# A nanobody against a putative IMP dehydrogenase from Halanaerobium

The target was a putative inosine-5'-monophosphate dehydrogenase from Halanaerobium, possibly a single domain of it. The site combined a helical face with neighboring strands and loops.

Target sequence: MKVKEIMTKDPITIDIKSDVKEATRLLSYHNIGRLLVVKDKKLIGIVTDGDLMIEHERETPIKDFMSENLILINKNQTIKEAAQIMAEHQISGLPVVNDKKNLVGIITVEDIIYRYLAKK

Starting nanobody (VHH): QVQLVETGGGLVQAGGSLRLSCVASGGTSGIYAVGWFRQAPGKERDFVAGINLGTGRTYYQDSVKGRFTISRDNAKNTVYLQMNSLKPEDTAVYYCKAYVPTGGAFGPSIVVWGRGTLVTVSS

Co-folded model of the target and the binder:
Amino acid sequence: MKVKEIMTKDPITIDIKSDVKEATRLLSYHNIGRLLVVKDKKLIGIVTDGDLMIEHERETPIKDFMSENLILINKNQTIKEAAQIMAEHQISGLPVVNDKKNLVGIITVEDIIYRYLAKK
Amino acid sequence: QVQLVETGGGLVQAGGSLRLSCVASGGTSGIYAVGWFRQAPGKERDFVAGINLGTGRTYYQDSVKGRFTISRDNAKNTVYLQMNSLKPEDTAVYYCKAYVPTGGAFGPSIVVWGRGTLVTVSS
């Protein structure tokens, strides 16, 4: 079974041209701690609520502080591969990309438990 | 579960220096941001300085810029606050705060506070 079959589609994103003000609004509005940064649909970075404790200037571009070292998975990889990456890096979710590096979803431990392991 | 302990507080004369330490324990992998806050008597807890442990980016409240320096020692799981040119206005309980990823993929981070260390600056 492949990641694309159980992943959550339409992940919450922020454009690379955005700033602290927009990142703060999206994190608060969606009650989340992480935003996936995209440029022309390509996944390029991540911004967190911890970053925003440090970045106090509302107009600071997110590209100035975003993390660019992402751990991700291709939509055509297997659920076992997803679980192995999560275990190796001690993380509970992965951005999912296609062959063009466009962001197409997220896969989480919850997705694996409820949509893969619990199914008949 | 992450625990934070501040040390290095005490009584110092104006113009003096202190170095505070924030030592993290209890599954400290994944801590990615640490901040120092202070609370003077009768006031709210205010941000002083912060550091992103991945990028090394720092930020300082204007009132401490040039006098205080935040730094880290990853081998010791410790973040420091070097406080120079101390003023009576710097008298407060100083707390460290850490951001730890949640178990959920995209939920808000878990916030952990230390117990605080008292800094008293006499005139």
């Amino acid at each position: 079974m492949k990641v694309k079959e159980i992943m959550t589609k339409d992940p919450i994103t922020i454009d690379i041209k955005s700033d602290v003000k927009e990142a703060t609004r999206l994190l608060s509005y969606h009650n989340i701690g992480r935003l996936l940064v995209v440029k022309d649909k390509k996944l390029i970075g991540i911004v967190t609520d911890g970053d925003l404790m440090i970045e106090h200037e509302r107009e600071t571009p997110i590209k100035d502080f975003m993390s660019e070292n992402l751990i991700l998975i291709n939509k055509n990889q297997t659920i076992k591969e997803a679980a192995q990456i999560m275990a190796e890096h001690q993380i509970s979710g992965l951005p999912v990309v296609n062959d063009k590096k466009n962001l197409v979803g997220i896969i989480t431990v919850e997705d694996i438990i409820y949509r893969y392991l619990a199914k008949k | 579960q992450v625990q934070l302990v501040e040390t290095g507080g005490g009584l110092v004369q104006a113009g003096g220096s202190l170095r505070l330490s924030c030592v993290a324990s209890g599954g400290t992998s994944g801590i990615y941001a640490v901040g120092w806050f202070r609370q003077a008597p009768g006031k709210e807890r205010d941000f002083v300085a912060g550091i992103n442990l991945g990028t090394g980016r720092t930020y300082y409240q204007d009132s401490v810029k040039g006098r205080f320096t935040i730094s880290r020692d990853n081998a010791k799981n410790t973040v420091y606050l070097q406080m120079n040119s101390l003023k009576p206005e710097d008298t407060a309980v100083y707390y460290c705060k850490a951001y730890v990823p949640t178990g959920g993929a995209f939920g808000p981070s878990i916030v952990v506070w230390g117990r605080g260390t008292l800094v008293t600056v006499s005139s």

Numbering ran sequentially along each chain, without an antibody scheme. In the starting model, the nanobody's CDR1, CDR2 and framework gathered around the target's Asp49 to His56 stretch. CDR3 touched this stretch too and reached across to target Asn31 to Leu36, Ser92, Ile106 and Thr108. All structures were modeled, and the effects on binding were estimated from them without experimental testing.

## CDR1 and CDR3 around target Asp49 and Arg34

The first mutant was Y32F+G35D. Binder Tyr32 had rested against target Thr48 and Gly50 and hydrogen-bonded to Asp49 and the Gly50 backbone, while binder Gly35 had grazed target Met53. Predicted affinity was much lower than for the starting design, which remained the reference. No reliable binding pose emerged. Losing the hydroxyl or placing a charge beside methionine could have been responsible, but the changes were not separated.

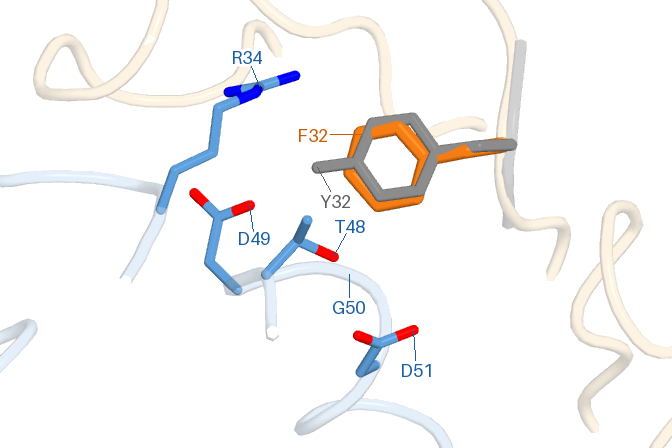
Y32F laid onto the reference pose near target Thr48, Asp49 and Gly50, with the old side chain gray, the new one orange and target residues blue. Dashes in these pictures mark polar contacts in a single prediction; the text counts only contacts that most of the models share.

S109T added a methyl group to a CDR3 serine that had hydrogen-bonded to target Asp49 through both backbone and side chain. The mutant was predicted to bind far more weakly, and its placement was uncertain. Threonine kept a hydroxyl, so its branching may have upset the geometry of the paired bonds.

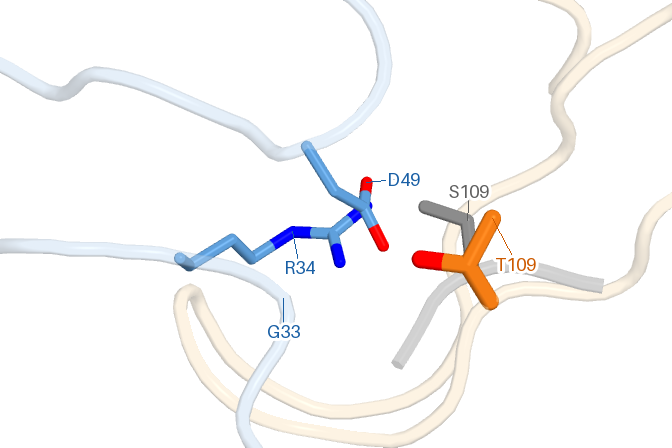
S109T overlaid on the reference pose beside target Gly33, Arg34 and Asp49.

F106G removed a CDR3 ring that had lain against target Arg34, Leu36 and Ile106, at a position whose backbone paired with target Gly33. This was predicted to diminish binding sharply. The model settled on no dependable complex, plausibly because glycine left a hydrophobic patch uncovered and loosened the loop.

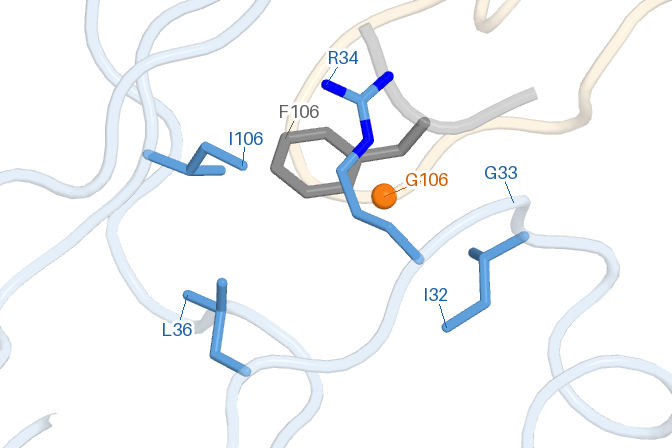
F106G with target Gly33, Arg34, Leu36 and Ile106.

Y32E+A33V altered neighbors in CDR1. Tyr32 had contacted target Thr48, Asp49 and Gly50, and binder Ala33 had sat against that same glycine. Predicted affinity was higher, and the mutant became the reference. Glu32 formed a salt bridge with target Arg34, while Val33 reached target Met53 and Ile54 as well as Gly50. Binder Lys97 also settled against target Met53. Both charge pairing and fuller hydrophobic contact could have contributed.

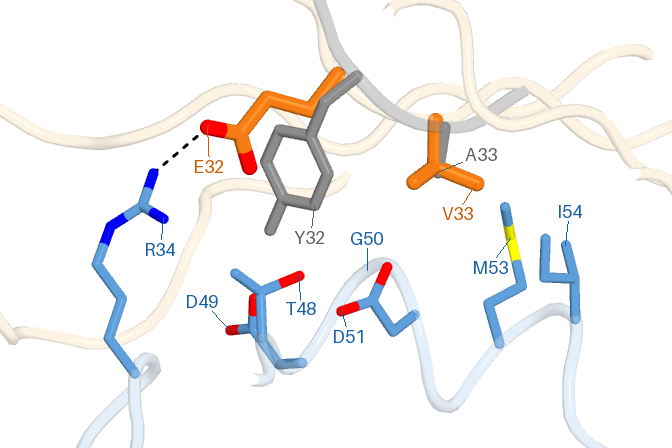
Y32E+A33V with target Arg34, Gly50, Met53 and Ile54.

## CDR3 along the target's Gly33 and Ser92 loops

In G107S+P108V, the replaced glycine had shared a backbone hydrogen bond with target Gly33, and the proline had leaned on target Asn31 and Ile32. The pair was predicted to bind much more weakly. No trustworthy pose was available to explain why, though exchanging both glycine and proline may have reshaped the turn.

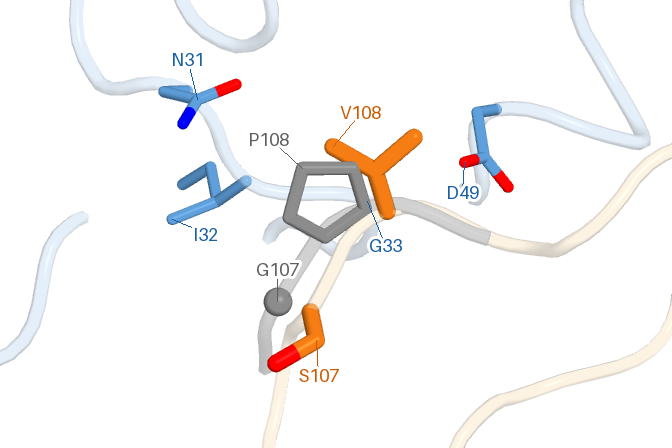
G107S+P108V beside target Asn31, Ile32 and Gly33.

P108R changed only the proline lying against target Asn31 and Ile32. Predicted affinity was far lower, with no convincing placement of the nanobody. In this version of CDR3, proline's rigidity may have helped hold the loop in shape.

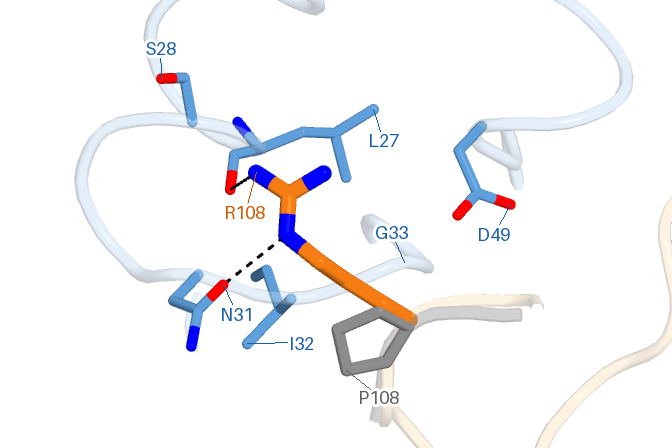
P108R near target Leu27, Ser28, Asn31 and Ile32.

K97R+G107A replaced the lysine that had touched target Met53 and the glycine bonded to target Gly33. The changes were predicted to diminish binding, and the new contacts could not be assigned reliably. Alanine may have restricted the backbone, or arginine may have fitted poorly beside the helix.

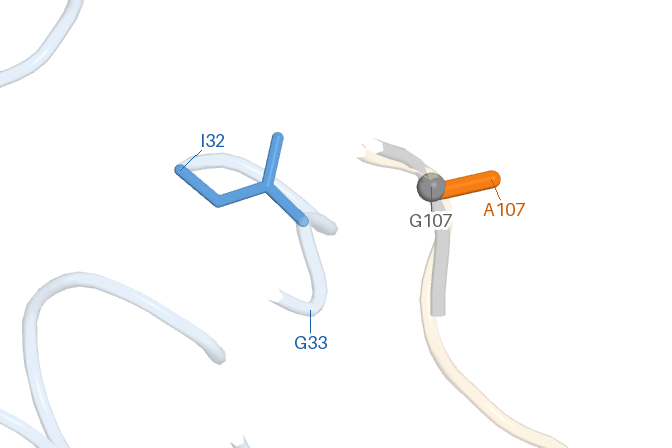
G107A next to target Ile32 and Gly33.

G50W+F106R+S109H spanned CDR2 and CDR3. Binder Gly50 had brushed target Ile54, Phe106 had covered target Arg34, Leu36, Gly93 and Ile106, and Ser109 had bonded to target Asp49. Much weaker binding was predicted, without a credible pose. Possible causes included a positive charge near target Arg34 and bulky rings where small residues had been.

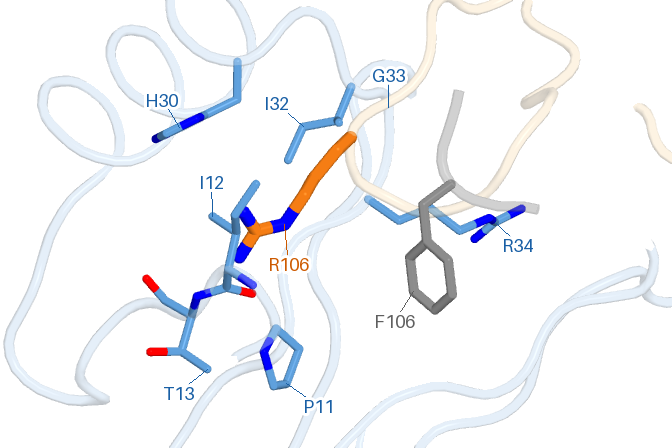
F106R superimposed on the reference pose near target Ile32, Gly33 and Arg34.

G103N gave a side chain to a CDR3 glycine whose backbone had hydrogen-bonded to target Ser92. Predicted affinity was essentially unchanged, and the reference was kept. Asn103 preserved that bond, although binder Ala105 lost its own backbone bond to Ser92. The added amide apparently found no useful partner.

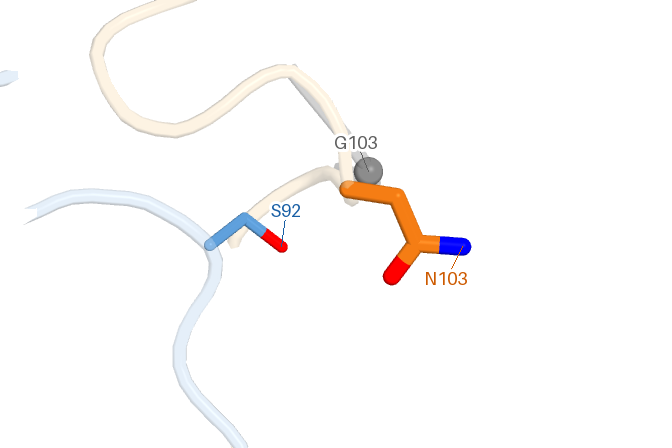
G103N beside target Ser92.

F106L+S109Y exchanged the ring on the target's Leu36 and Ile106 patch and the serine bonded to target Asp49. This mutant was predicted to bind far more weakly and could not be placed with confidence. Given the threonine result, crowding at binder position 109 was a reasonable suspect, though this pair did not isolate it.

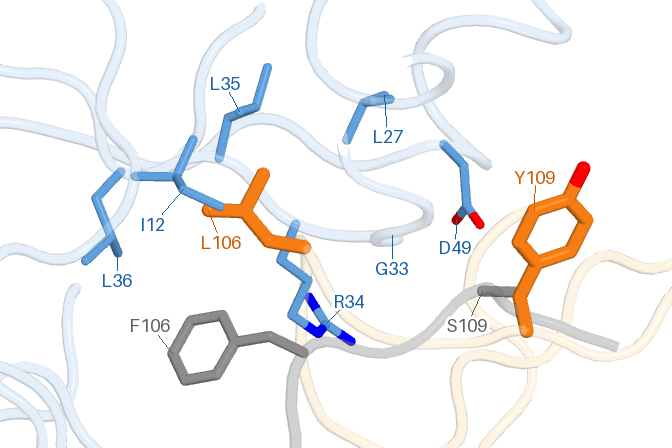
F106L+S109Y laid onto the reference pose with target Arg34, Leu36 and Asp49.

S29T+G50F+Y99P involved every CDR. Binder Ser29 and Gly50 had only skimmed target Gln90 and Ile54, respectively, whereas Tyr99 had lain across target Asp49, Gly50 and Met53. Predicted affinity was much lower, and the pose was unresolved. Proline removed both an aromatic surface and a backbone NH, which may have mattered, as may the bulk of Phe50.

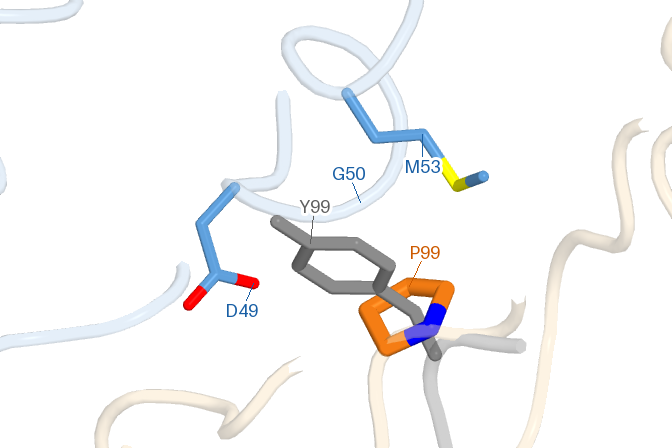
Y99P with target Asp49, Gly50 and Met53.

G104R replaced a CDR3 glycine in marginal contact with target Ser92 and Glu110. The change was predicted to boost binding and joined Y32E+A33V in the reference. Arg104 made only glancing contact with target Glu110, and binder Tyr59 lost a hydrogen bond to target Glu57. These contacts did not explain the gain, although longer-range attraction to Glu110 was possible.

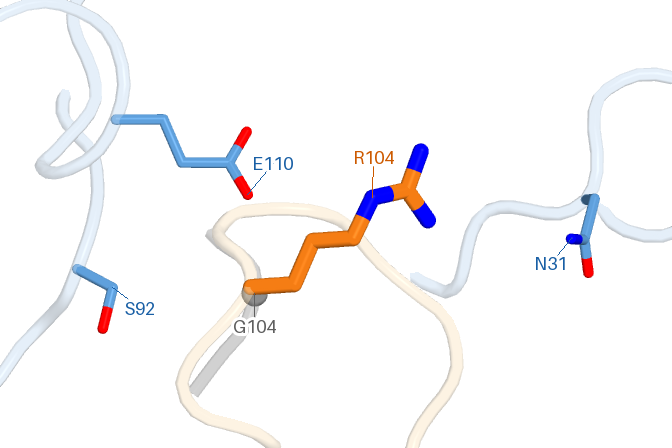
G104R near target Asn31, Ser92 and Glu110.

## CDR2 and CDR3 on either side of the target helix

Y59D+P101R+P108R introduced charges into both loops. Binder Tyr59 had pressed against target Ile54 and His56, Pro101 had just reached target Arg34, and Pro108 had rested on target Asn31 and Ile32. The mutant was predicted to bind more tightly, and all three changes were carried forward.

Arg101 lay against target Ile91, and Arg108 kept the proline's contacts while adding a hydrogen bond to target Asn31. However, Asp59 sat near the like charge of target Glu55, and binder Gly107 lost its backbone bond to target Gly33. Since P108R alone had sharply lowered predicted affinity, its effect seemed to depend on context. Arg101 or the previously added Arg104 may have let the loop accommodate it.

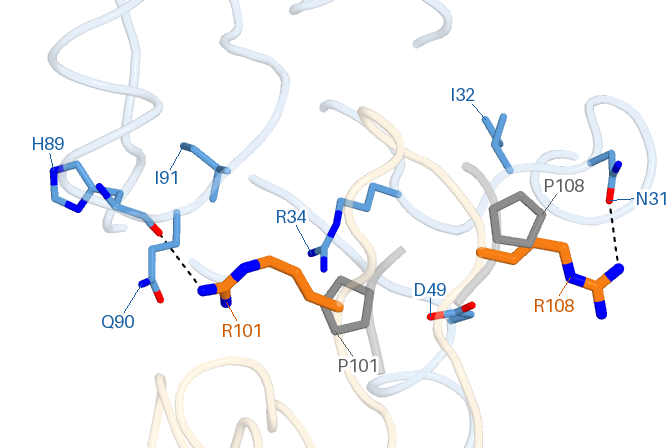
P101R+P108R with target Asn31, Ile32, Arg34 and Ile91.

F106L, now on its own, replaced the ring covering target Arg34, Leu36, Gly93 and Ile106. Predicted affinity stayed about the same, so the reference retained phenylalanine. Leucine still touched target Arg34 and Ile106 and made backbone hydrogen bonds with Gly33 and Arg34, while binder Ala105 lost contact with target Ser92. A sizable hydrophobic side chain thus appeared sufficient here, which added to the suspicion of S109Y in the earlier pair.

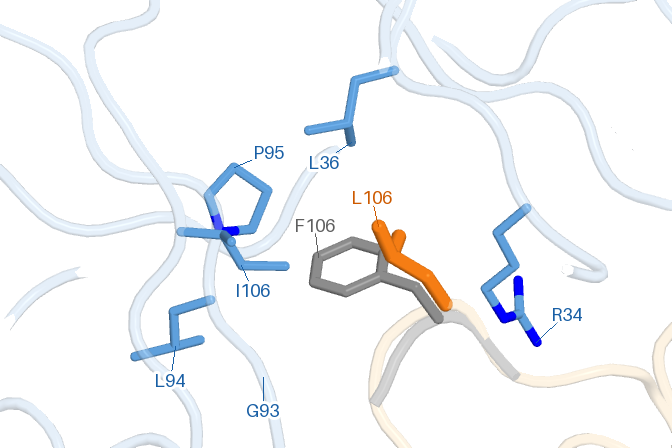
F106L among target Arg34, Leu36, Gly93 and Ile106.

G50I+Y99D changed the binder glycine at the edge of target Ile54 and the tyrosine spanning target Asp49, Gly50 and Met53. Binding was predicted to be greatly diminished, and no reliable complex was obtained. Asp99 may have sacrificed packing while repelling target Asp49. Every mutant that changed Tyr99 also enlarged binder Gly50, however, so crowding remained an alternative.

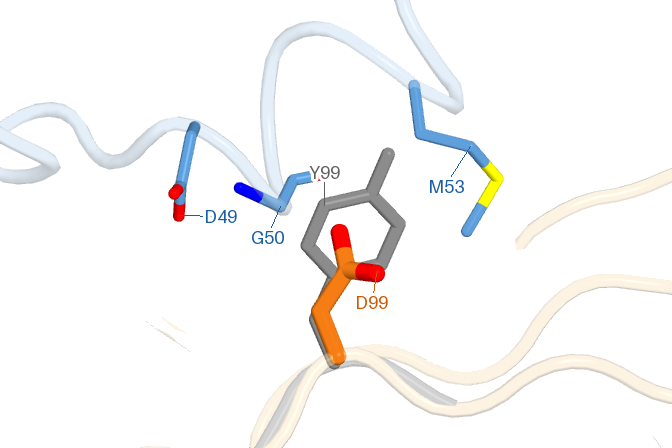
Y99D overlaid on the reference pose by target Asp49, Gly50 and Met53.

## CDR1 and CDR2 facing target Arg34 and Glu55

D59N swapped the CDR2 carboxylate near target Glu55 for a neutral amide of similar size. Predicted affinity was higher, making this mutant the reference. Asn59 nestled against target Ile54 and hydrogen-bonded to its backbone. These contacts and the relief of repulsion probably outweighed costs elsewhere: binder Asp62 came close to target Glu57, and binder Arg57 lost its bond to the backbone of target Asp64.

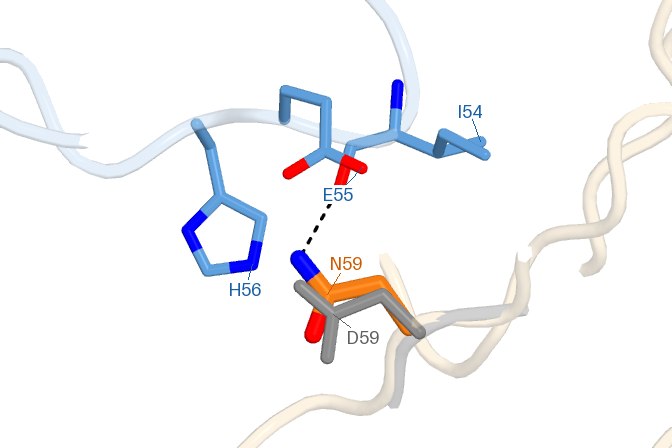
D59N beside target Ile54, Glu55 and His56.

E32Y restored the original CDR1 tyrosine in place of the glutamate paired with target Arg34. The mutant was predicted to bind more weakly, so Glu32 stayed. Tyrosine hydrogen-bonded to target Thr48, Asp49 and the Gly50 backbone, and binder Arg57 and Gly103 gained bonds to the target backbone. Yet the salt bridge was gone, binder Arg101 sat close to target Arg34, and binder Thr55, Ala105 and Phe106 each lost some packing. In this arginine-rich design, balancing charge seemed to matter more than adding hydrogen bonds.

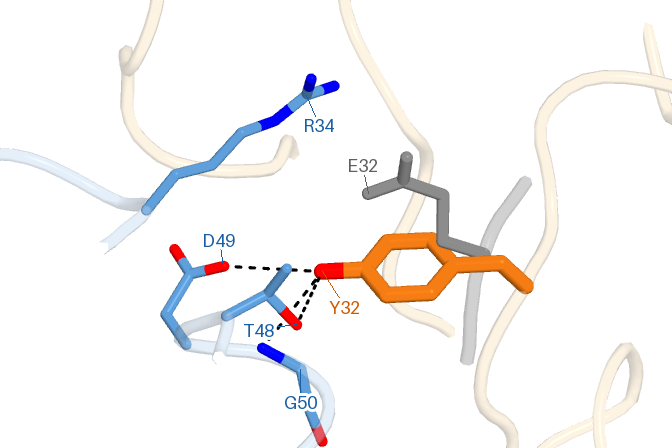
E32Y with target Arg34, Thr48, Asp49 and Gly50.

R57H replaced a CDR2 arginine that had formed a salt bridge with target Glu55 and leaned on target Phe65. There was little difference in predicted affinity, and the change was not adopted. Histidine hydrogen-bonded to Glu55 and lay against both residues, apparently compensating for the lost ion pair.

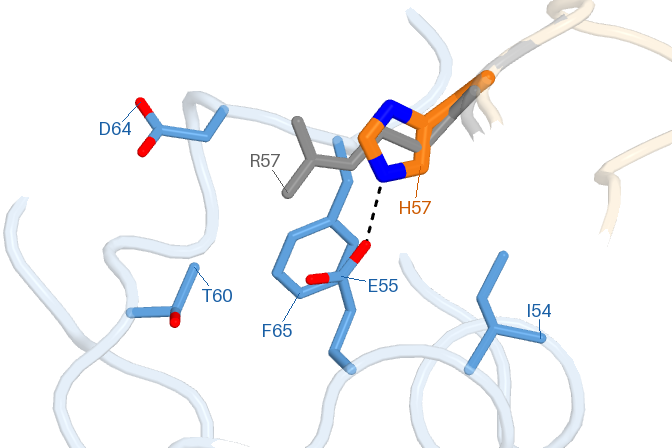
R57H near target Glu55, Asp64 and Phe65.

## The interface as a whole

The best design carried Y32E+A33V+Y59N+P101R+G104R+P108R. Its predicted affinity was much higher than that of the starting nanobody, and its interface was modeled with confidence.

Final sequence: QVQLVETGGGLVQAGGSLRLSCVASGGTSGIEVVGWFRQAPGKERDFVAGINLGTGRTNYQDSVKGRFTISRDNAKNTVYLQMNSLKPEDTAVYYCKAYVRTGRAFGRSIVVWGRGTLVTVSS

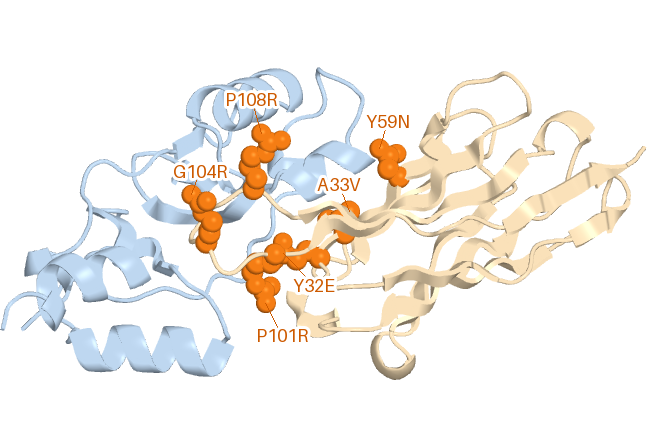
The final complex, with the target pale blue, the binder pale orange and side chains that differ from the start shown as orange spheres.

The predictions favored a CDR3 with a sizable hydrophobic residue at position 106, either phenylalanine or leucine, against target Arg34 and Ile106, and with Ser109 bonded to target Asp49. Over the target helix, the favored designs used binder Val33, Phe37, Phe47 and Tyr99, although none was tested alone.

Around this core, the predictions favored side chains suited to the local charge: glutamate at binder position 32 opposite target Arg34, asparagine over aspartate at 59 near target Glu55, and arginine or histidine at 57 against target Glu55 and Phe65. Arginine was also favored at binder position 104, for unclear reasons, and at 101 and 108 as part of a combination.

The predictions argued against stripping the side chain from binder position 106, enlarging Ser109 even to threonine, or introducing Arg108 into an otherwise unchanged CDR3. Mutants that replaced binder Tyr99 or enlarged binder Gly35, Gly50 or Gly107 also had lower predicted affinity, though each carried other changes that could have shared the blame.